# Design review: a nanobody against Immunity protein 53

A loop phenylalanine, flanked by a leucine and an aspartate, marks this site on Immunity protein 53 from Bacillota. All structures and effects described here are computational predictions, judged at the interface rather than measured.

Target sequence: MKKAIIYWFSEAEGGRKAPPKGTEYYPTTEILDDGNIWSLAIKFDRTNPTQNKMIDNCEVCFLFDNAPQHLLSSNTELIICEGPHKVGKMIIK

Starting nanobody (VHH): QLQLVESGGGLVQAGGSMRLSCAASRNIYDYLVGWHRQAPGKQRELVAKILYSSSQEADSVKGRFTISRDNTKNTVYLQMNSLKVEDTAVYYCAAIKQGESDRYWGQGTQVTVSS

Predicted structure:
């Protein structure tokens, strides 16, 4: 898995009311240049206090191995979604 | 709130085939659904998963097991071919909705593979 930071969009921007509460989280990408949406598997480190605007030291991979693995290269930015809703920006470390 | 019921388990000879079913109490197309198994004295392990139109089997069963679904029946299947004695376990269906943290489990179905 790769390390990442997520910056949450506010509710006024269409994002979540609050960050996800569990240790596992399964958002998607938006529609990418290949015309596909890909599912992500994210693991939060809950040993640190949660901030409302961002969470650091997330572990991320694509949920399925056939996804375009190069999109998780360092410094790549991805918009993450829950269905039609854009919920945040993820930056791969 | 979501109920999952596994069926289709039983006794089968090594080399045989079996299909497990996981019937859900409602539509689960936007749930990550997985088949897990637990052999006596071992940790529960994921053997296959499906979400939307994408699916994947674990390396330990790849080529032998296939996960699939029928959305009109709210049912997810595990087709198991070329069964081995080491596939003997209780098989569980689990589901988690996208964006949620609570995982729902079925009661399990026993699969016993005899040599």
């Amino acid at each position: 898995m790769k390390k990442a930071i997520i910056y949450w969009f506010s509710e006024a921007e269409g994002g979540r009311k609050a960050p996800p509460k569990g240790t596992e989280y399964y958002p998607t990408t938006e529609i990418l240049d290949d015309g596909n949406i890909w599912s992500l598997a994210i693991k939060f480190d809950r040993t640190n206090p949660t901030q409302n605007k961002m969470i650091d030291n997330c572990e991320v991979c694509f949920l399925f191995d056939n996804a375009p693995q190069h999109l998780l290269s360092s410094n790549t930015e991805l918009i993450i979604c829950e269905g039609p809703h854009k919920v945040g920006k993820m930056i791969i470390k | 709130q979501l109920q999952l019921v596994e069926s289709g388990g039983g006794l089968v000879q090594a080399g045989g085939s079996m299909r497990l079913s996981c019937a859900a109490s409602r539509n689960i197309y936007d749930y990550l659904v997985g088949w897990h198994r637990q052999a006596p004295g071992k940790q529960r392990e994921l053997v296959a998963k499906i979400l939307y139109s994408s699916s994947q089997e674990a390396d330990s069963v790849k080529g032998r097991f296939t996960i699939s679904r029928d959305n009109t029946k709210n049912t997810v299947y595990l087709q198991m071919n070329s069964l081995k004695v080491e596939d003997t376990a209780v098989y569980y269906c689990a589901a988690i909705k996208q964006g949620e943290s609570d995982r729902y489990w079925g009661q399990g179905t026993q699969v016993t593979v005899s040599s």

Numbering runs sequentially along each chain and follows no antibody scheme. Initially, the binder's CDR2 loop meets target L63, F64 and D65. Binder L32 and I96 rest against target Y26, and binder R103 forms a salt bridge with target E24. Each candidate alters the running best, which at first is this starting design.

1. K49F and L51Y replace two CDR2 residues that lie against target L63 and F64, with the lysine also hydrogen-bonding to the L63 backbone. Put simply, the pair is predicted to make this binder stick less tightly, and it is dropped. No reliable pose emerges. Two aromatic rings may crowd the patch, and phenylalanine cannot supply the lysine's bond.

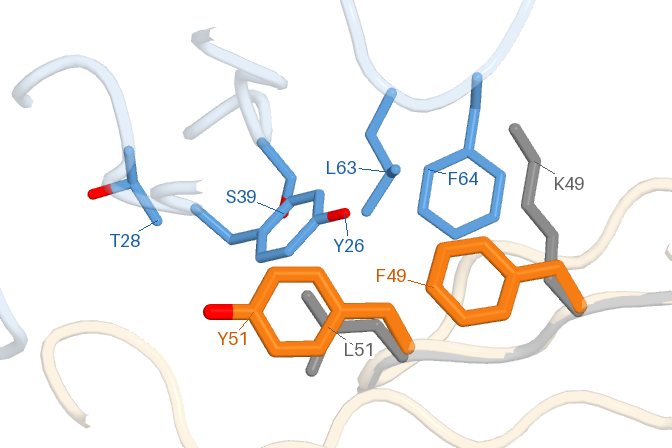
L51Y and K49F laid onto the earlier pose, with old side chains gray, new ones orange, and target Y26, T28, S39, L63 and F64 blue. In every panel, a dashed line is a polar contact in that particular model; only those that persist from model to model count as bonds in the text.

2. Q56M replaces a glutamine that rests on target F64 and D65 and hydrogen-bonds to both the backbone and side chain of D65. Our model estimates that it greatly diminishes binding, so Q56 stays. The binder can no longer be placed with confidence. Methionine has similar reach but no amide, which suggests that the hydrogen bonds matter.

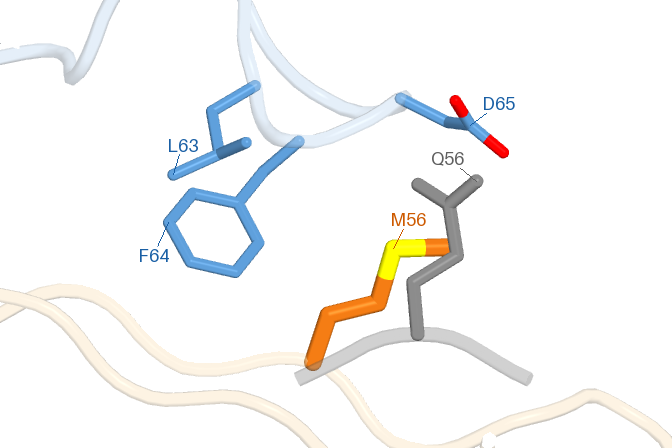
Q56M beside target L63, F64 and D65.

3. S54Q and S55T alter two CDR2 serines, the first lying against target F64 and the second only grazing it. In this variant, predicted recognition of the target about equals that of the running best, and neither change is kept. Binder Q54 contacts target W38 and F64 and bonds to the backbone of target I37, while binder T55 remains peripheral. The cost of ordering a longer side chain may offset the added contacts.

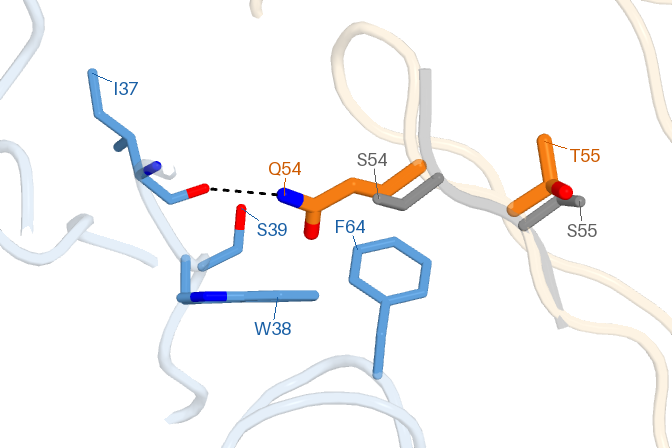
S54Q and S55T with target I37, W38, S39 and F64.

4. L51W enlarges the leucine seated against target L63 and F64. The prediction: a far worse binder, which is set aside. There is no dependable pose to inspect, but the indole is probably too bulky for a space that accommodates leucine.

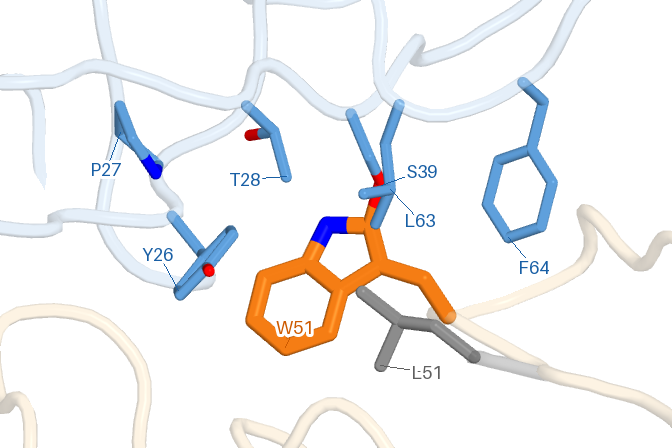
L51W among target Y26, T28, S39, L63 and F64.

5. S54F replaces the serine against target F64, and E100G removes a CDR3 side chain that only brushes target E24. Together they are expected to make the binder stick less tightly, and both are discarded. The pose becomes uncertain. Either crowding by the new ring or a looser CDR3 could be responsible.

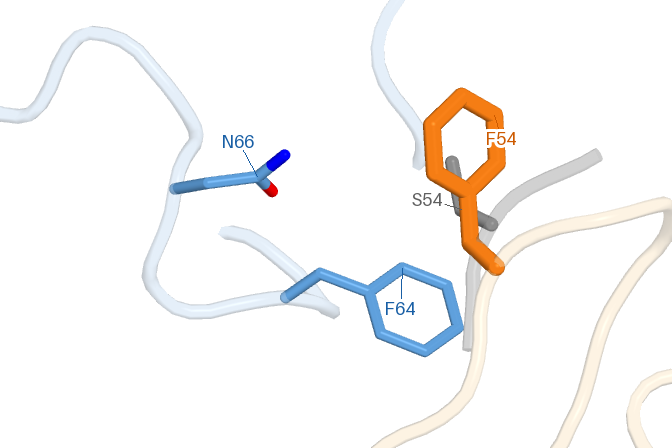
S54F near target F64 and N66.

6. Q98S and S101G shorten two CDR3 residues. Binder Q98 skims target Y26 to T28 and C81 to G83, while binder S101 just reaches target G22. Our model estimates that the pair greatly boosts binding, and this candidate becomes the running best. Binder S98 nestles against target Y26 and hydrogen-bonds to its backbone. Binder G99 gains a backbone bond with target K21, though binder I96 leaves target Y26. The smaller residues plausibly let the loop settle closer, but their contributions cannot be separated.

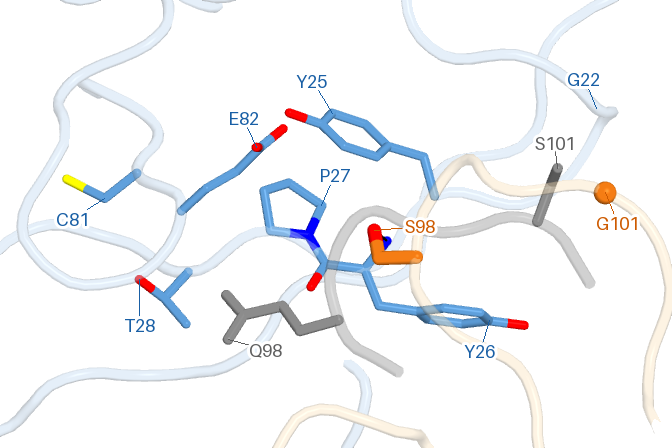
Q98S and S101G with target G22, Y25, Y26, P27 and E82.

7. S98N puts an amide in place of the serine that touches target Y26 and bonds to its backbone. In this variant, modelled recognition is poorer than in the running best, so serine stays. Asparagine keeps the bond and adds contact with target Y25, and binder I96 returns to target Y26. These contacts do not explain the decline.

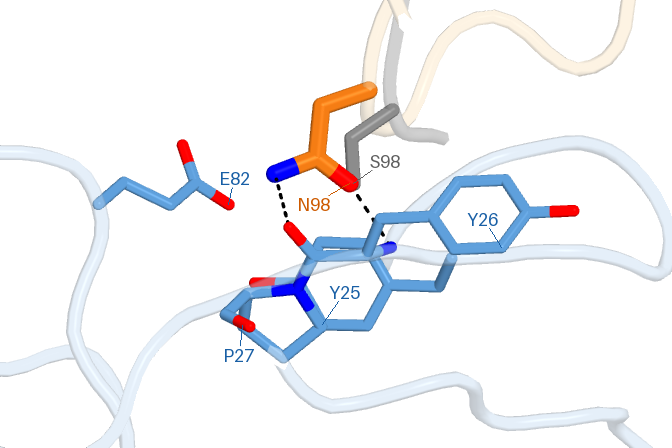
S98N beside target Y25, Y26, P27 and E82.

8. K49V and Q56I replace the polar residues that lie against target F64 and hydrogen-bond to target L63 and D65, respectively. The computed result: a much worse binder, not carried forward. No trustworthy pose is found. Neither branched hydrocarbon side chain can make those bonds, a likely cause that agrees with Q56M.

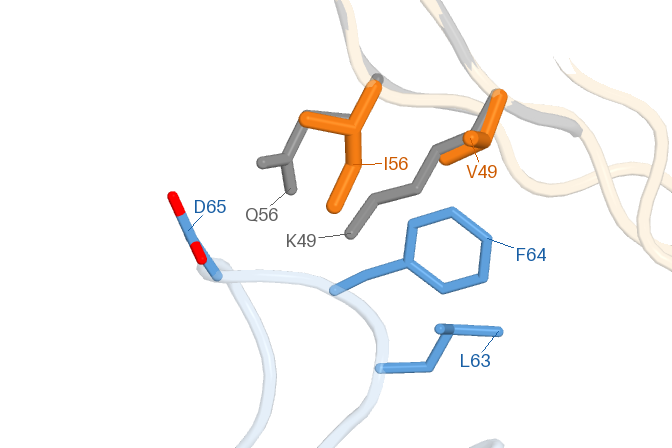
Q56I and K49V laid onto the earlier pose, with target L63, F64 and D65.

9. S54P substitutes proline for the serine touching target F64. Put simply, it is predicted to make the binder stick far less tightly, and it is rejected. The binder's placement is unresolved. Proline restricts the backbone and removes its amide hydrogen, so it may distort the CDR2 turn.

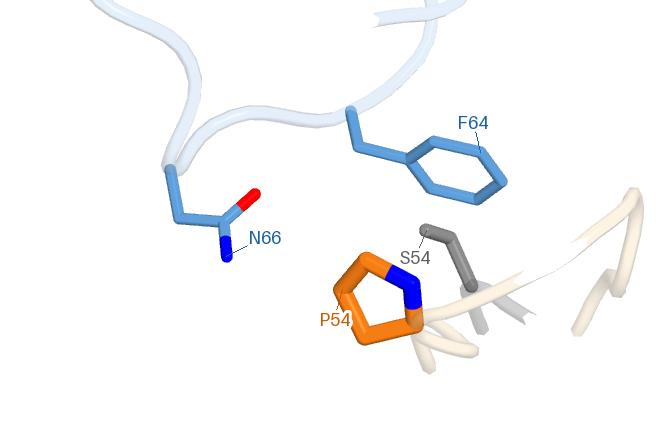
S54P laid onto the earlier pose, near target F64 and N66.

10. S98L exchanges the serine bonded to the target Y26 backbone for a larger, nonpolar residue. Our model estimates that binding falls sharply, and serine is retained. Leucine hardly reaches Y26, and the contacts rearrange: binder G99 bonds to target Y26 in place of K21, binder I96 regains Y26, and binder E100 pairs with target R16. Binder L51 loses target L63. The new contacts apparently cannot make up for serine's close fit.

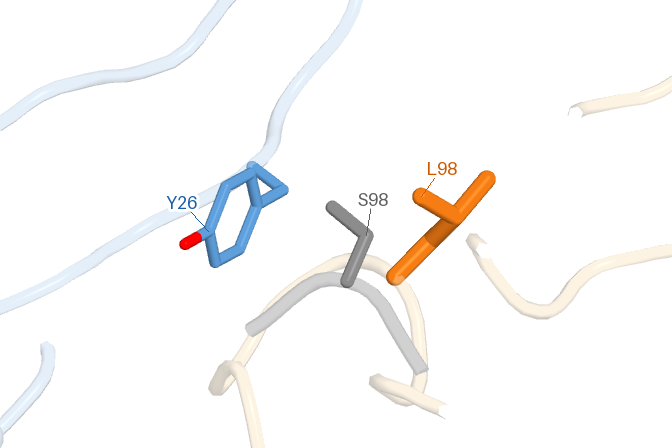
S98L beside target Y26, with the old binder laid onto the new pose.

11. S55G trims a serine at the fringe of target F64, while S98K lengthens the one bonded to target Y26. In this variant, predicted recognition is far poorer than in the running best, and both changes are dropped. The model settles on no clear pose. Given the other large residues tried at binder position 98, lysine is the likelier cause, though glycine may contribute.

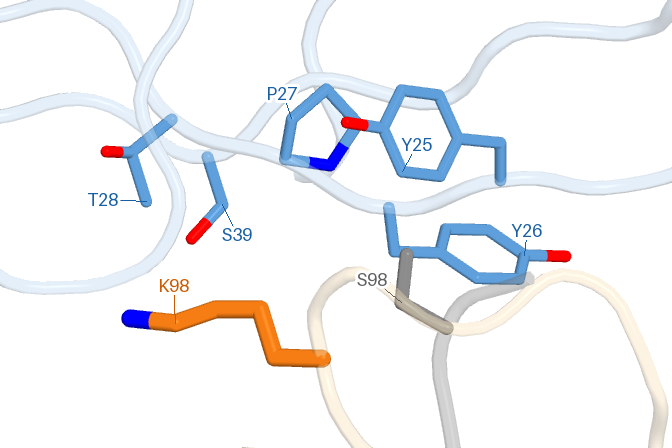
S98K with target Y25, Y26, P27, T28 and S39.

12. G99Y and G101S give side chains to two CDR3 glycines. The first makes backbone bonds with target K21 and E24, and the second lightly touches target K21 and G22. The prediction: a better binder, and the new running best. Binder Y99 lies against target Y25, Y26, P27 and E82, bonds to the target G83 backbone, and uses its own backbone to bond with target R16. Binder S101 bonds to the target G22 backbone. At target Y26, binder I96 regains contact and binder S98 now bonds backbone to backbone. The tyrosine probably fills space that glycine leaves empty, although the restored serine may share the credit.

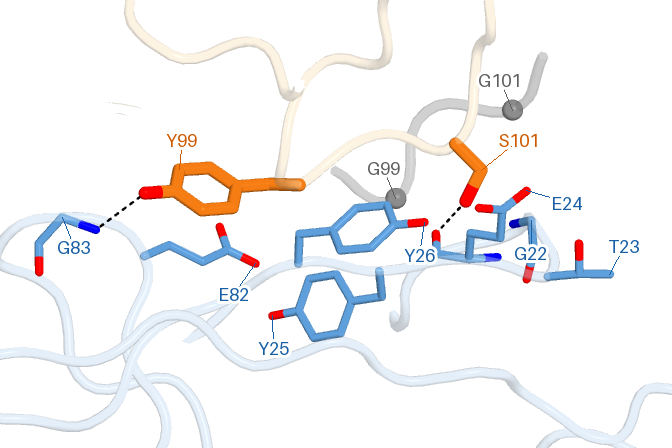
G99Y and G101S with target G22, E24, Y25, Y26, E82 and G83.

13. K49L and L51I change the two residues against target L63 and F64, including the lysine bonded to the L63 backbone. Put simply, the binder is expected to stick much less tightly, and the candidate is discarded. Binder L49 keeps the nonpolar contacts without the bond, but binder I51 slips off the patch and the pose shifts. Binder L46 and Y52 find new contacts, while binder S54 loses target F64 and binder Q56 loses its bonds to target D65. Hydrophobic contact alone seems unable to hold CDR2 in register.

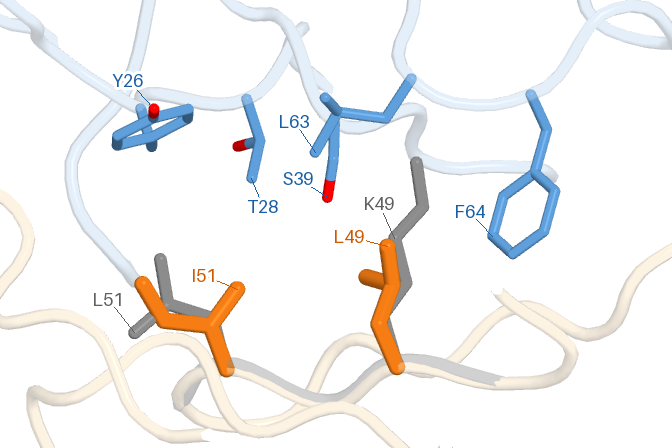
K49L and L51I near target Y26, S39, L63 and F64, with the old binder laid onto the new pose.

14. I50V shortens a CDR2 residue in only marginal contact with target F64. Our model estimates that binding is essentially unchanged, and isoleucine stays. Valine is just as marginal, so the missing methyl group probably contributes little to the interface.

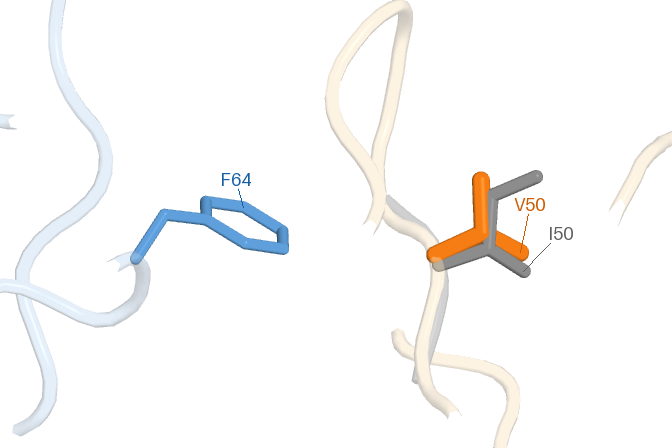
I50V near target F64.

15. K49I alone replaces the lysine that lies along target L63 and F64 and bonds to the L63 backbone. In this variant, computed recognition is much poorer than in the running best, so lysine remains. No convincing pose results. This isolates binder position 49 and suggests that it needs a long, flexible chain ending in a hydrogen-bond donor, which every replacement tried lacks.

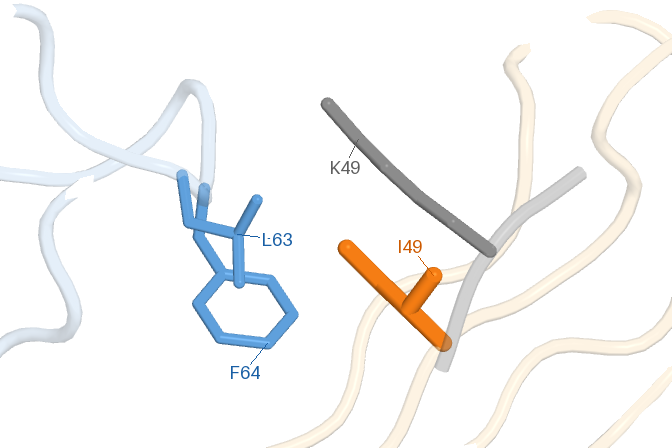
K49I beside target L63 and F64.

16. S98L and S101H replace serines that contact target Y26 and G22, respectively, and bond to their backbones. The modelled outcome: a worse binder, which is not kept. Binder L98 only grazes Y26, binder H101 rests on target K21 and G22 without the bond, and binder L51 loses target L63. The leucine echoes its earlier behavior, again suggesting a poor fit, while the histidine's own effect is unknown.

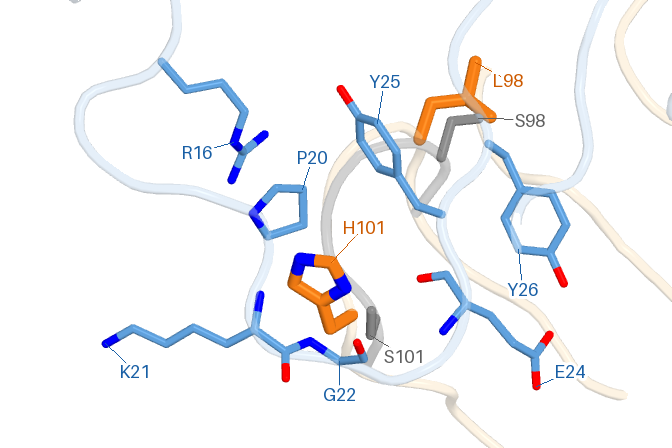
S101H and S98L with target R16, K21, G22, E24 and Y26.

17. K97E reverses the charge of a CDR3 residue that has no consistent contact with the target. Put simply, it is predicted to make the binder stick more tightly, and it joins the running best. The glutamate makes no lasting contact either, but binder E100 gains a salt bridge with target R16. The benefit appears indirect, perhaps through the loop's shape or a charge better suited to the arginine.

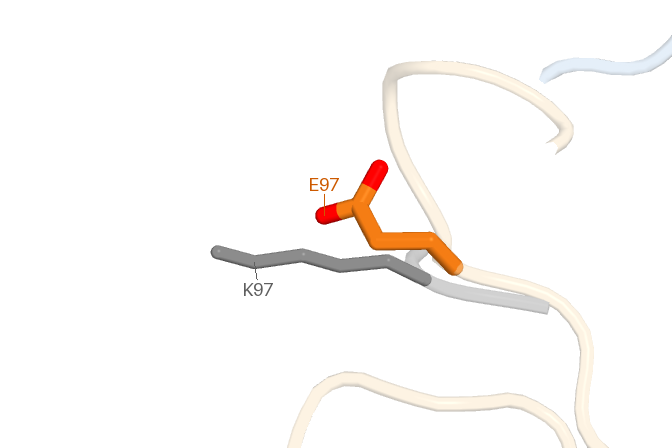
K97E, with no target residue close enough to be drawn.

18. S98A and Y99G shrink neighboring residues. The serine shares a backbone bond with target Y26, and the tyrosine contacts target Y25, Y26 and E82 and bonds to target G83. Our model estimates that the pair severely diminishes binding, and neither is adopted. Binder A98 scarcely meets Y26, while the binder G99 backbone bonds to target R16 and Y26. Binder S101 and R103 gain bonds to target G22 and Y26, respectively. Losing the ring's broad contact probably outweighs these gains, though the alanine may also cost something.

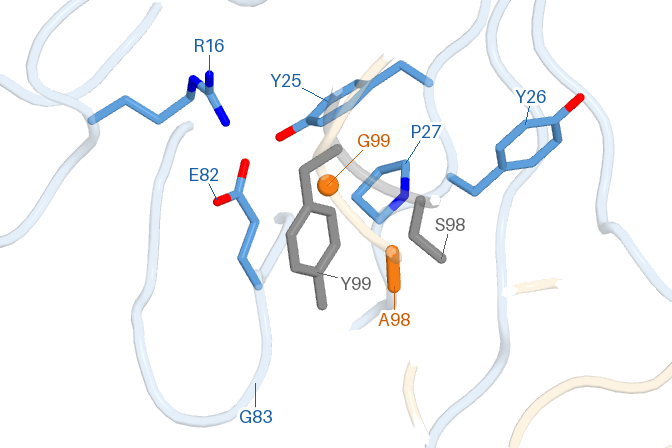
Y99G and S98A with target R16, Y25, Y26, P27, E82 and G83.

19. L32V shortens the CDR1 leucine against target Y26 and L63, and L51Q replaces the leucine against target L63 and F64 with a polar residue. In this variant, predicted recognition roughly equals that of the running best, which stands. Both residues keep those contacts, and binder Q51 adds hydrogen bonds to target S39 and the target Y26 backbone. The bonds may merely repay the cost of stripping water from the amide.

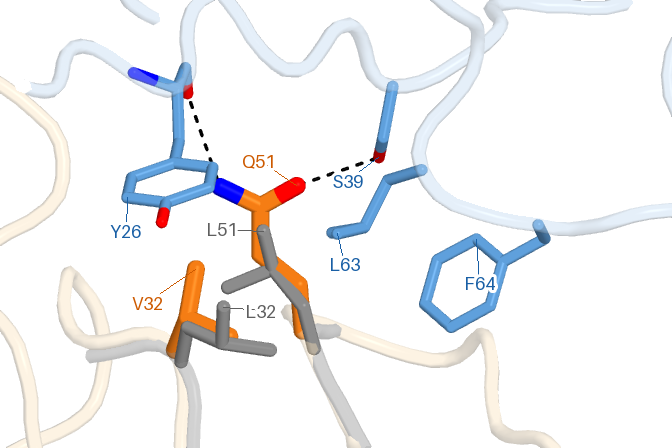
L51Q and L32V with target Y26, S39, L63 and F64.

The best design overall is candidate 17, which differs from the start by K97E, Q98S and G99Y, position 101 having returned to serine. It is predicted to bind far better than the starting nanobody, with a confidently modelled interface.

Final sequence: QLQLVESGGGLVQAGGSMRLSCAASRNIYDYLVGWHRQAPGKQRELVAKILYSSSQEADSVKGRFTISRDNTKNTVYLQMNSLKVEDTAVYYCAAIESYESDRYWGQGTQVTVSS

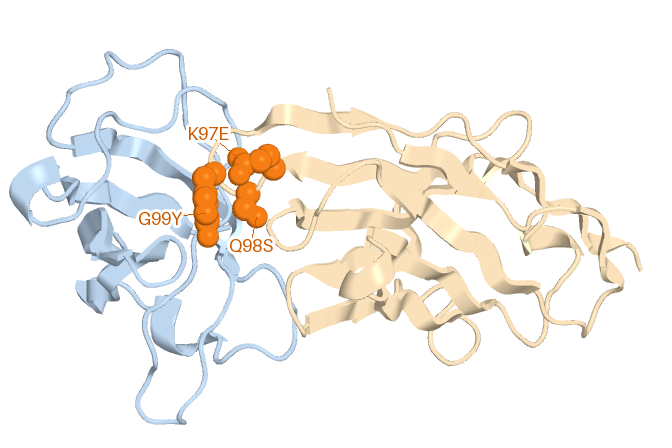
The final complex, with the target pale blue, the binder pale orange and the side chains that differ from the start as orange spheres.

Around target L63, F64 and D65, the predictions favor binder residues that combine close packing with hydrogen bonds, above all K49 and Q56. Binder position 51 suits leucine, and glutamine is tolerated there alongside valine at 32. Position 54 accepts serine or, alongside S55T, glutamine.

Around target Y25 and Y26, they favor a small serine at binder position 98 and a tyrosine at 99 reaching toward target E82 and G83, accompanied by serine at 101. Glutamate is preferred to lysine at 97, with binder E100 and R103 pairing with target R16 and E24.

The predictions argue against nonpolar replacements at binder positions 49 and 56, tryptophan at 51, proline at 54 and larger side chains at 98. Extra contacts alone do not reliably signal stronger predicted binding.